A binder for ribosomal protein bL17 of Pelobacter propionicus has several kinds of chemistry to satisfy at once. The site combines a strand whose backbone offers hydrogen bonds, a helical face where methionines lie among polar side chains, and loops bearing both positive and negative charges.

The target sequence is: MRHLKSGRRLGRKTSHREAMFRNMVTSLFAHEKITTTDAKAKEIRSVAEKMITLGKRGDLHSTRIAAAFIREKSVVTKLFSTIAPRYKERAGGYTRIIKVGSRNGDAAPMSIIELVEEEFTPKASRA

The starting design, a 90-residue minibinder, is: MENYDEILKDKDLGVTFYIRKKDDIYNITVTDEKGKYVAEAVLDTKKGGIIALYFDGPYPDVYIHVKVKSLEEFIKILKKEVERLLKELQ

Co-folded model of the target and the binder:
Amino acid sequence: MRHLKSGRRLGRKTSHREAMFRNMVTSLFAHEKITTTDAKAKEIRSVAEKMITLGKRGDLHSTRIAAAFIREKSVVTKLFSTIAPRYKERAGGYTRIIKVGSRNGDAAPMSIIELVEEEFTPKASRA
Amino acid sequence: MENYDEILKDKDLGVTFYIRKKDDIYNITVTDEKGKYVAEAVLDTKKGGIIALYFDGPYPDVYIHVKVKSLEEFIKILKKEVERLLKELQ
Repeated sequence: MRHLKSGRRLGRKTSHREAMFRNMVTSLFAHEKITTTDAKAKEIRSVAEKMITLGKRGDLHSTRIAAAFIREKSVVTKLFSTIAPRYKERAGGYTRIIKVGSRNGDAAPMSIIELVEEEFTPKASRA
Repeated sequence: MENYDEILKDKDLGVTFYIRKKDDIYNITVTDEKGKYVAEAVLDTKKGGIIALYFDGPYPDVYIHVKVKSLEEFIKILKKEVERLLKELQ
């Protein structure tokens, strides 16, 4: 079967999913807060936290890995120079998912995913 | 058409921005050359804006919260988000 180059269905759906997640992670770092379905927020959370871990490492190898995924120099620079330094003393939990109800139309459960900015949170976390 | 305050065509991106203002709120729709929705956005000049992007469904897949309050800065961000989306879909 061909690569579905002429179609916008089957194989494209998988390719579109990867493109969508790449875009969403890039947007999260560019804007530090996005809203999407709860399922998509959970999917991108692990990727986003891995990217922050790369930013905390800060070496050339980590930069190349992050740049291969994010593909925008300004966002990679923000990740390494601004975002990741916030979490130098934190071992994880760089993002937070907040449920915000259902979307009209399809009733999809919606969530905000955002970068955590509270430096004191680890000892007062939700239990 | 009769409900839009401004229509901006971006031939490089292949999209059209339809802008409508009411009070302090701008509503913006972005379509491709076939009229398919690429993005919708709302700017409240007092509170900031939200950009909604369409990847492949009838509903937006991601909503981006934007802190800027001027239309000029908001449109720059919106164009960047549309550009990013279109490049990822190619």

All structures and binding outcomes here are computational predictions, and none has been measured.

At the start, binder residues 61 to 65 form a strand beside target Lys33 to Thr36. The preceding loop reaches target Met20 and Arg103, while the binder's helix lies along the target helix carrying Asn23 and Ser27. Each round mutates the current lead, the best design so far, and only improvements are carried forward. Mutated residues always belong to the binder, and the partners they touch belong to the target.

## Round 1: His65Gln

His65, on the pairing strand, touches target Lys33 and Ile34 and hydrogen-bonds to Thr35. His65Gln leaves predicted binding about as it is. Glutamine only grazes Lys33, so the histidine's contacts appear dispensable in this design.

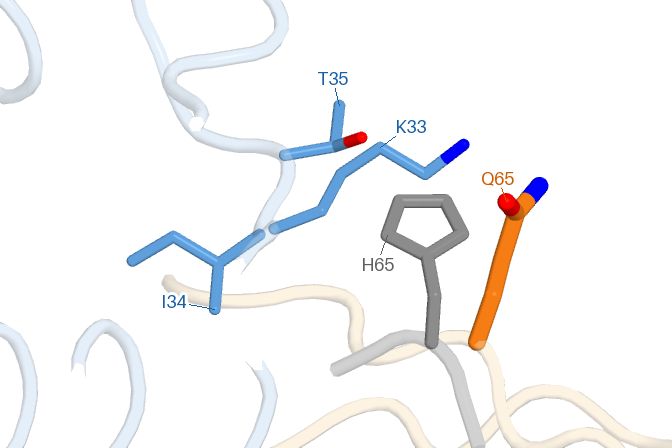
His65Gln beside target Lys33, Ile34 and Thr35, with the old side chain gray, the new one orange and target residues blue. Throughout, dashed lines are the polar contacts of just the one model drawn; the text goes by what most predictions agree on, which may be fewer bonds.

## Round 2: Gly14Lys, Ile50Lys, Phe55Tyr

Loop residue Phe55 rests against target Met20 and Asn23, while strand residues Gly14 and Ile50 make no steady contact. Together the mutations do little to modelled binding. Tyrosine keeps Met20 and hydrogen-bonds to Asn23, but salt bridges to target Arg22 and Glu72 disappear elsewhere, perhaps offsetting any gain.

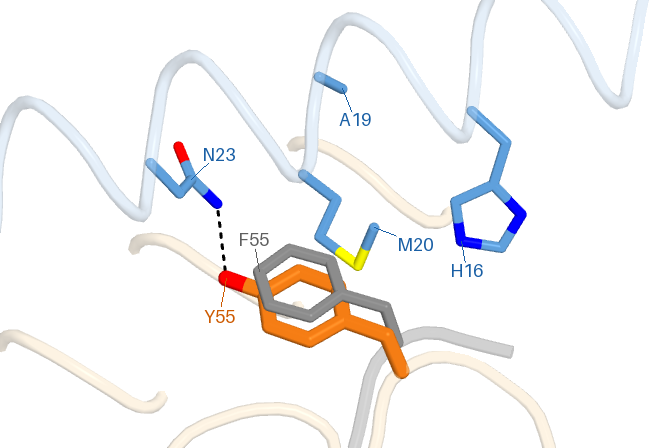
Phe55Tyr with target His16, Ala19, Met20 and Asn23.

## Round 3: Leu8Glu, Lys9Ile, Gly57Asp

Leu8 and Lys9 in the first strand, and Gly57 in a loop, have no lasting target partners. The mutated binder is predicted to underperform the current lead. The new residues also lack partners, so direct contacts do not explain the loss.

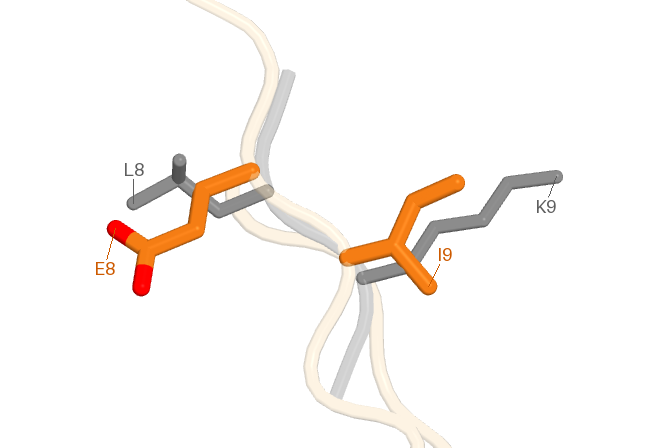
Leu8Glu and Lys9Ile, with no target residue near enough to draw.

## Round 4: Phe55Gln, Tyr59Glu, Glu81Tyr

Phe55 touches target Met20 and Asn23, loop residue Tyr59 lies against Arg103, Gly105 and Asp106, and helix residue Glu81 hydrogen-bonds to Ser27 and His31. With these mutations, computed affinity falls. The replacements retain only Met20, Arg103 and His31, respectively. Thinner contact is a plausible cause, though no single mutation can be blamed.

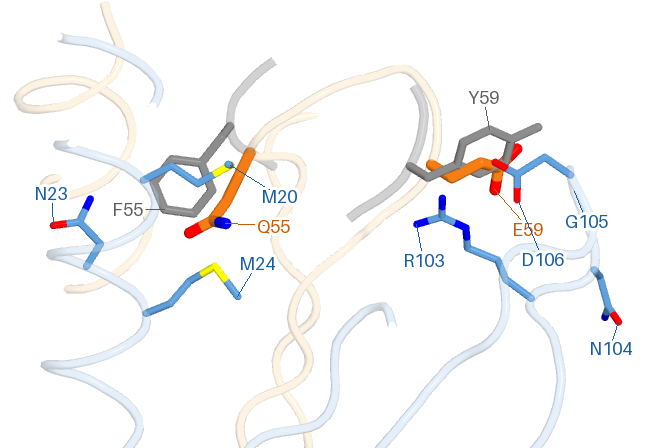
Phe55Gln and Tyr59Glu with target Met20, Asn23, Arg103 and Asp106.

## Round 5: Gly57Asp

Gly57, which has no steady partner, now changes alone. In predicted binding, the variant matches the current lead. Aspartate merely brushes target Lys40. This tolerance suggests that the loss in round 3 involves the first-strand mutations, possibly through the binder's own fold.

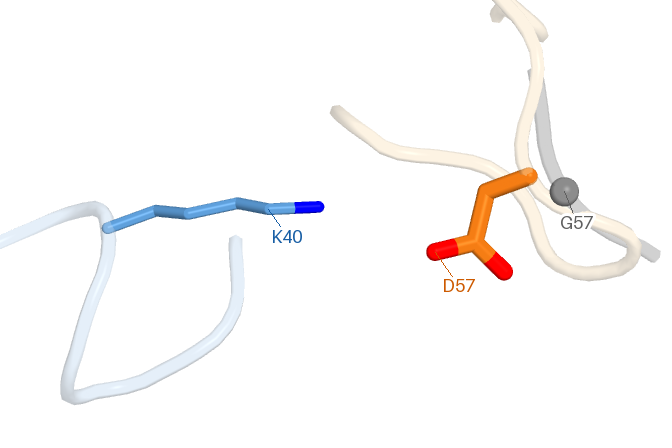
Gly57Asp near target Lys40.

## Round 6: Asp24Asn, Phe55Tyr

Loop residue Asp24 makes no steady contact, and Phe55 meets target Met20 and Asn23. This form is expected to grip the target more tightly and becomes the current lead. Tyr55 again hydrogen-bonds to Asn23, and binder His65 gains a backbone bond to target Lys33, while Asn24 finds no partner. Both bonds also appear in round 2 without benefit, so the accompanying mutations seem to matter.

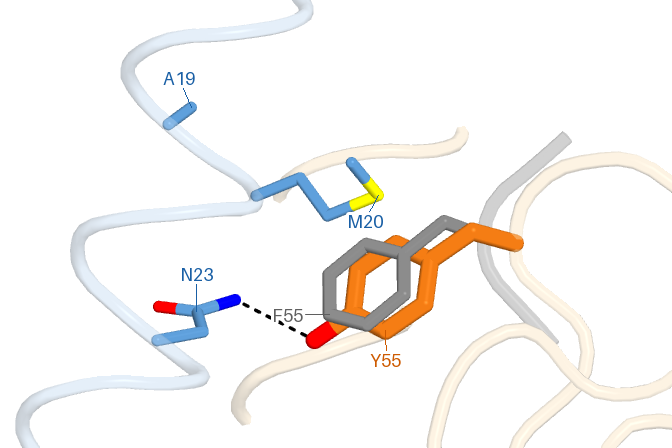
Phe55Tyr beside target Ala19, Met20 and Asn23.

## Round 7: Arg84Met

Arg84, on the helix, touches target Asn23 and Thr26, hydrogen-bonds to Ser27 and forms a salt bridge with Glu72. Arg84Met strengthens predicted binding and is kept. Methionine preserves a backbone bond to Asn23 and lies against Asn23, Thr26 and Glu72. In this setting, arginine's polar bonds may not repay the cost of drawing its charge out of water.

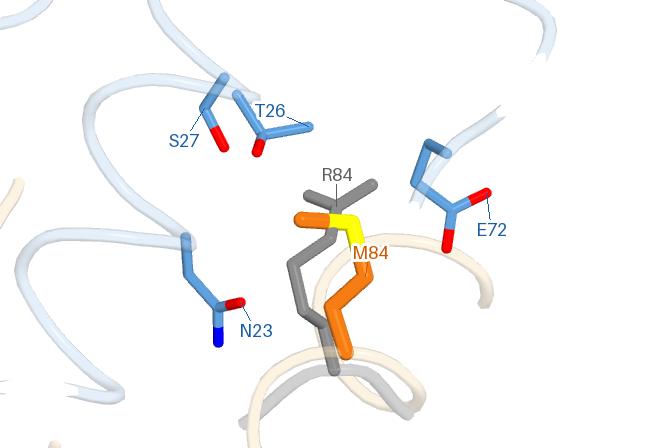
Arg84Met among target Asn23, Thr26, Ser27 and Glu72.

## Round 8: Asp12Glu, Ala52Gly, Glu88Ala

Helix residue Glu88 touches target Ala19, whereas Asp12 in a loop and Ala52 in a strand have no steady partners. The effect is to strengthen modelled binding, and all three mutations join the current lead. Ala88 still meets Ala19, and binder Met84 shifts toward target Arg71. Removing an unpaired charge beside a methyl group may help, but that contribution is not isolated.

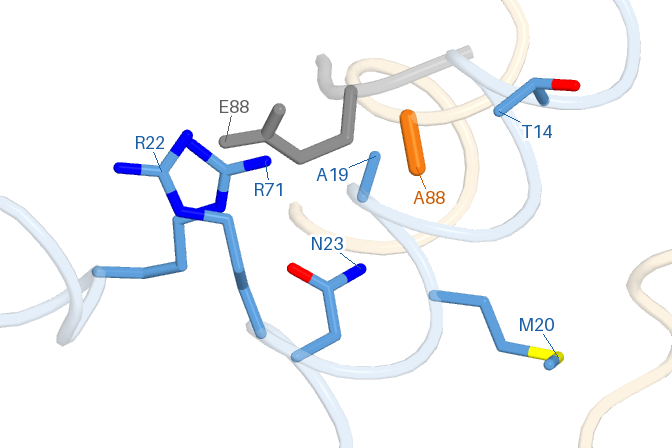
Glu88Ala with target Ala19, Met20, Arg22 and Arg71.

## Round 9: Tyr55Leu, Ala88Tyr

Tyr55 engages target Met20 and Asn23, and Ala88 touches Ala19. The double mutant is predicted to bind less well than the current lead. Leucine keeps Met20 but cannot supply the hydrogen bond, while Tyr88 leaves Ala19 for Arg71. The ring may be too bulky here, although either mutation could contribute.

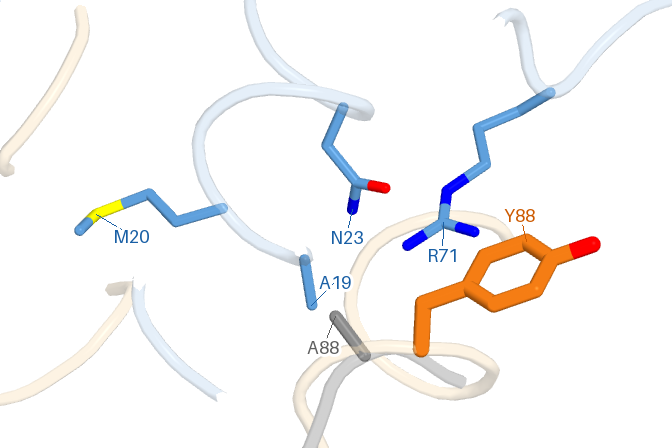
Ala88Tyr with target Ala19, Met20, Asn23 and Arg71.

## Round 10: Ile64Tyr, His65Phe

On the pairing strand, Ile64 nestles against target Ser27, His31 and Ile34, and His65 bonds to Lys33 and Thr35. With both replaced, computed affinity falls sharply. Tyr64 keeps the same neighbours, but Phe65 loses both hydrogen bonds, and binder Val62 parts from target Met24. The larger rings probably distort the strand pairing.

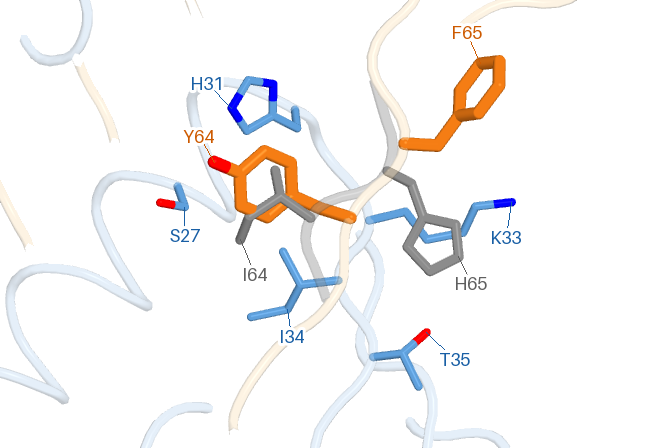
Ile64Tyr and His65Phe beside target Ser27, His31 and Lys33 to Thr35.

## Round 11: Tyr55Val, Ile64Ser

Tyr55 contacts target Met20 and Asn23, while Ile64 spans Ser27, His31 and Ile34. This pair of mutations trails the current lead in predicted binding. Valine retains only Met20 and serine only His31. Lost nonpolar packing at position 64 is a reasonable explanation, though it cannot be separated from the change at 55.

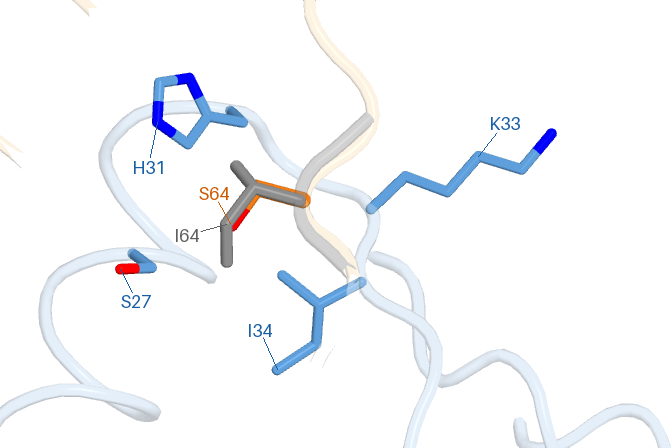
Ile64Ser with target Ser27, His31, Lys33 and Ile34.

## Round 12: Tyr59Glu

Tyr59 covers target Arg103, Gly105 and Asp106. The Tyr59Glu form is expected to hold the target about as tightly. Glutamate gains a salt bridge to Arg103 and hydrogen bonds to the target loop's backbone, but approaches the negative Asp106. Attraction and repulsion may roughly cancel.

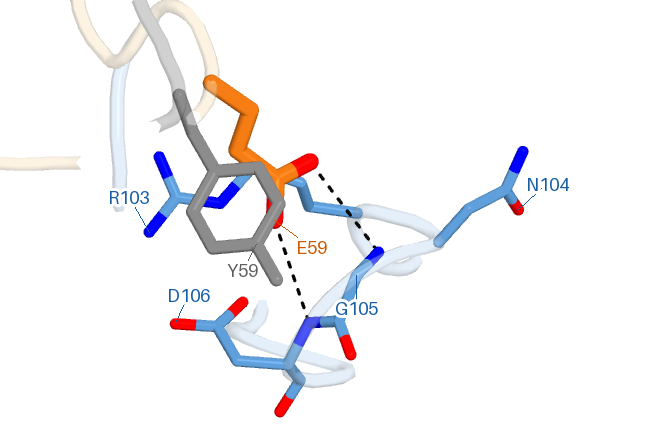
Tyr59Glu beside target Arg103 to Asp106.

## Round 13: Tyr59Glu, Val66Tyr, Met84Thr

Tyr59 lies on the target's Arg103 loop, strand residue Val66 skims His31, and Met84 engages Asn23, Thr26 and Arg71. The three mutations greatly weaken predicted binding. Tyr66 settles against His31, Thr84 makes only glancing contact, and binder His65 loses its backbone bond to target Lys33. Since Tyr59Glu alone is tolerated, crowding at 66 or lost reach at 84 is the likelier cause.

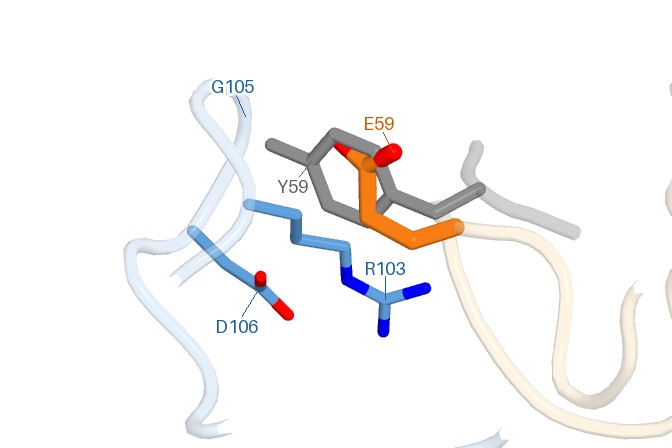
Tyr59Glu with target Arg103, Gly105 and Asp106.

## Round 14: Glu83Lys, Met84Arg

On the helix, Glu83 has no steady partner, and Met84 meets target Asn23, Thr26 and Arg71. The mutations have little effect on modelled binding. Arginine recovers its bonds to Ser27 and Glu72, so methionine's earlier advantage seems to depend on the surrounding sequence.

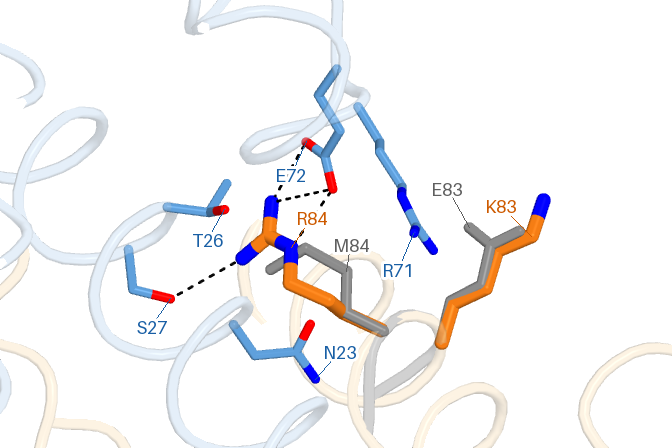
Glu83Lys and Met84Arg with target Asn23, Thr26, Ser27, Arg71 and Glu72.

## Round 15: Asp61Tyr, Ala88Val, Leu89Thr

Strand residue Asp61 touches target Met20 and forms a salt bridge with Lys40. On the helix, Ala88 meets Ala19 and Leu89 grazes His16. The mutated binder is predicted to match the current lead. Tyr61 keeps a backbone bond to Thr36 and adds Met24, Val88 adds His16 and Met20, and Thr89 disengages. Broader packing may compensate for the lost salt bridge.

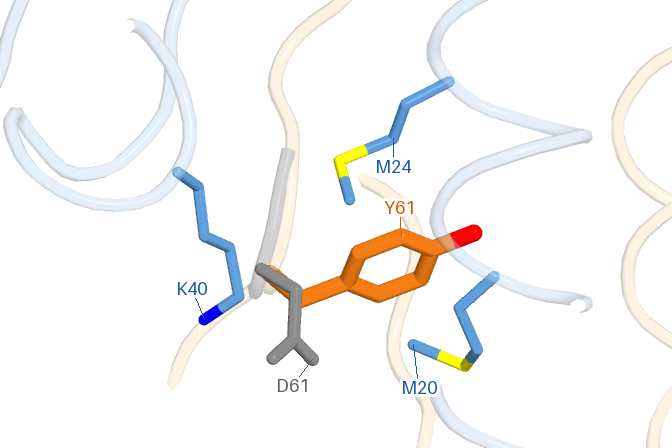
Asp61Tyr among target Met20, Met24 and Lys40.

## Round 16: Tyr59His, Met84Arg

Tyr59 rests on target Arg103, Gly105 and Asp106, and Met84 on Thr26 and Arg71. With both mutated, computed affinity holds steady. Histidine covers the same loop residues, and arginine again bonds to Ser27 and Glu72, so each appears a workable substitute.

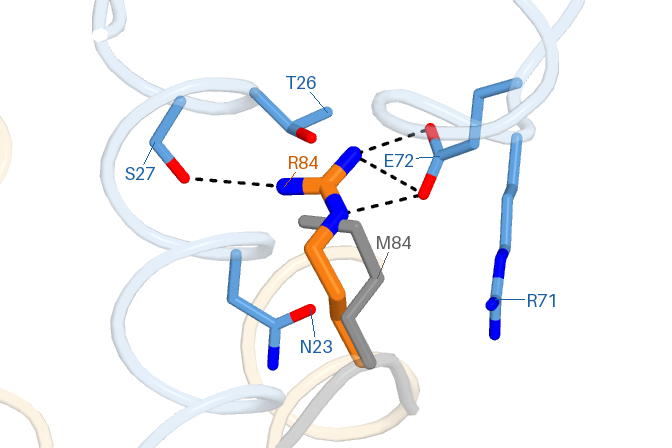
Met84Arg beside target Asn23, Thr26, Ser27, Arg71 and Glu72.

## Round 17: Tyr55Ser

Tyr55 leans on target Met20 and hydrogen-bonds to Asn23. Tyr55Ser stands level with the current lead in predicted binding. Serine keeps Met20 without the hydrogen bond, while binder Leu85 and Ala88 also reach that methionine. Neither the ring nor its bond seems essential, which points toward positions 88 and 64 in rounds 9 and 11.

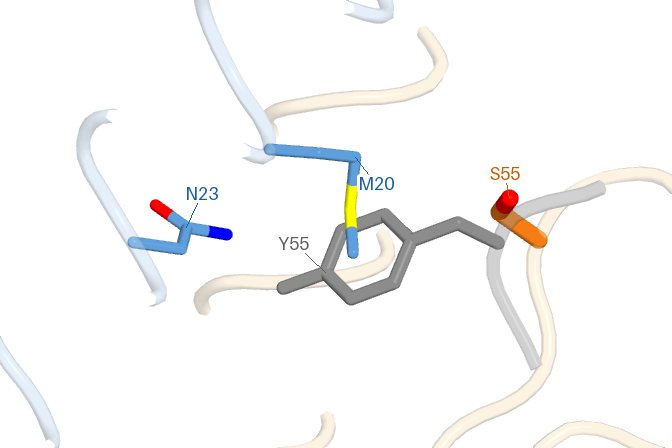
Tyr55Ser with target Met20 and Asn23.

## What the target asks of a binder

The best design is the lead from round 8, carrying Asp12Glu, Asp24Asn, Ala52Gly, Phe55Tyr, Arg84Met and Glu88Ala. Its interface is modelled with confidence, and its predicted binding is far better than that of the start.

Its sequence is: MENYDEILKDKELGVTFYIRKKDNIYNITVTDEKGKYVAEAVLDTKKGGIIGLYYDGPYPDVYIHVKVKSLEEFIKILKKEVEMLLKALQ

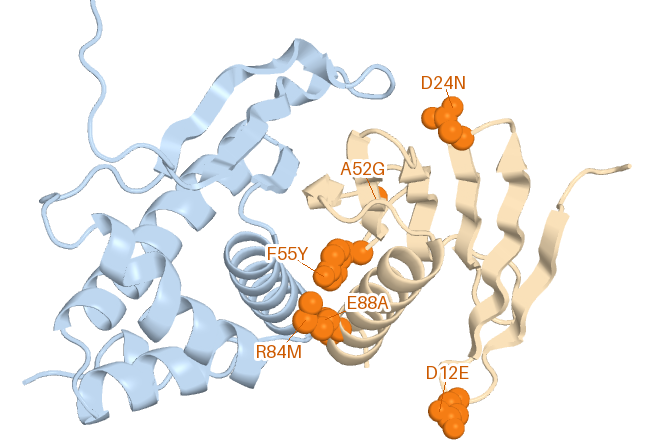
The final complex, with the target pale blue, the binder pale orange and side chains that differ from the start as orange spheres.

The predictions favor a binder strand at positions 61 to 65 whose backbone bonds to target Lys33, Thr35 and Thr36. In the best design, the branched nonpolar Val62 and Ile64 meet target Ile34, Tyr63 reaches Met110, and His65 bonds to Thr35. Both of the largest predicted losses combine new aromatic bulk within positions 64 to 66 with a broken backbone bond to Lys33.

On the binder helix, the predictions favor a long, flexible side chain at 84, methionine or in some settings arginine, and a small nonpolar one at 88 facing target Ala19. The loop is more permissive, accepting tyrosine or serine at 55 and tyrosine, histidine or glutamate at 59.

Besides crowding the paired strand, the changes to avoid are serine at 64, threonine at 84, tyrosine at 81 or 88, and Leu8Glu with Lys9Ile. These cautions are provisional, because each comes from a predicted loss involving several mutations at once.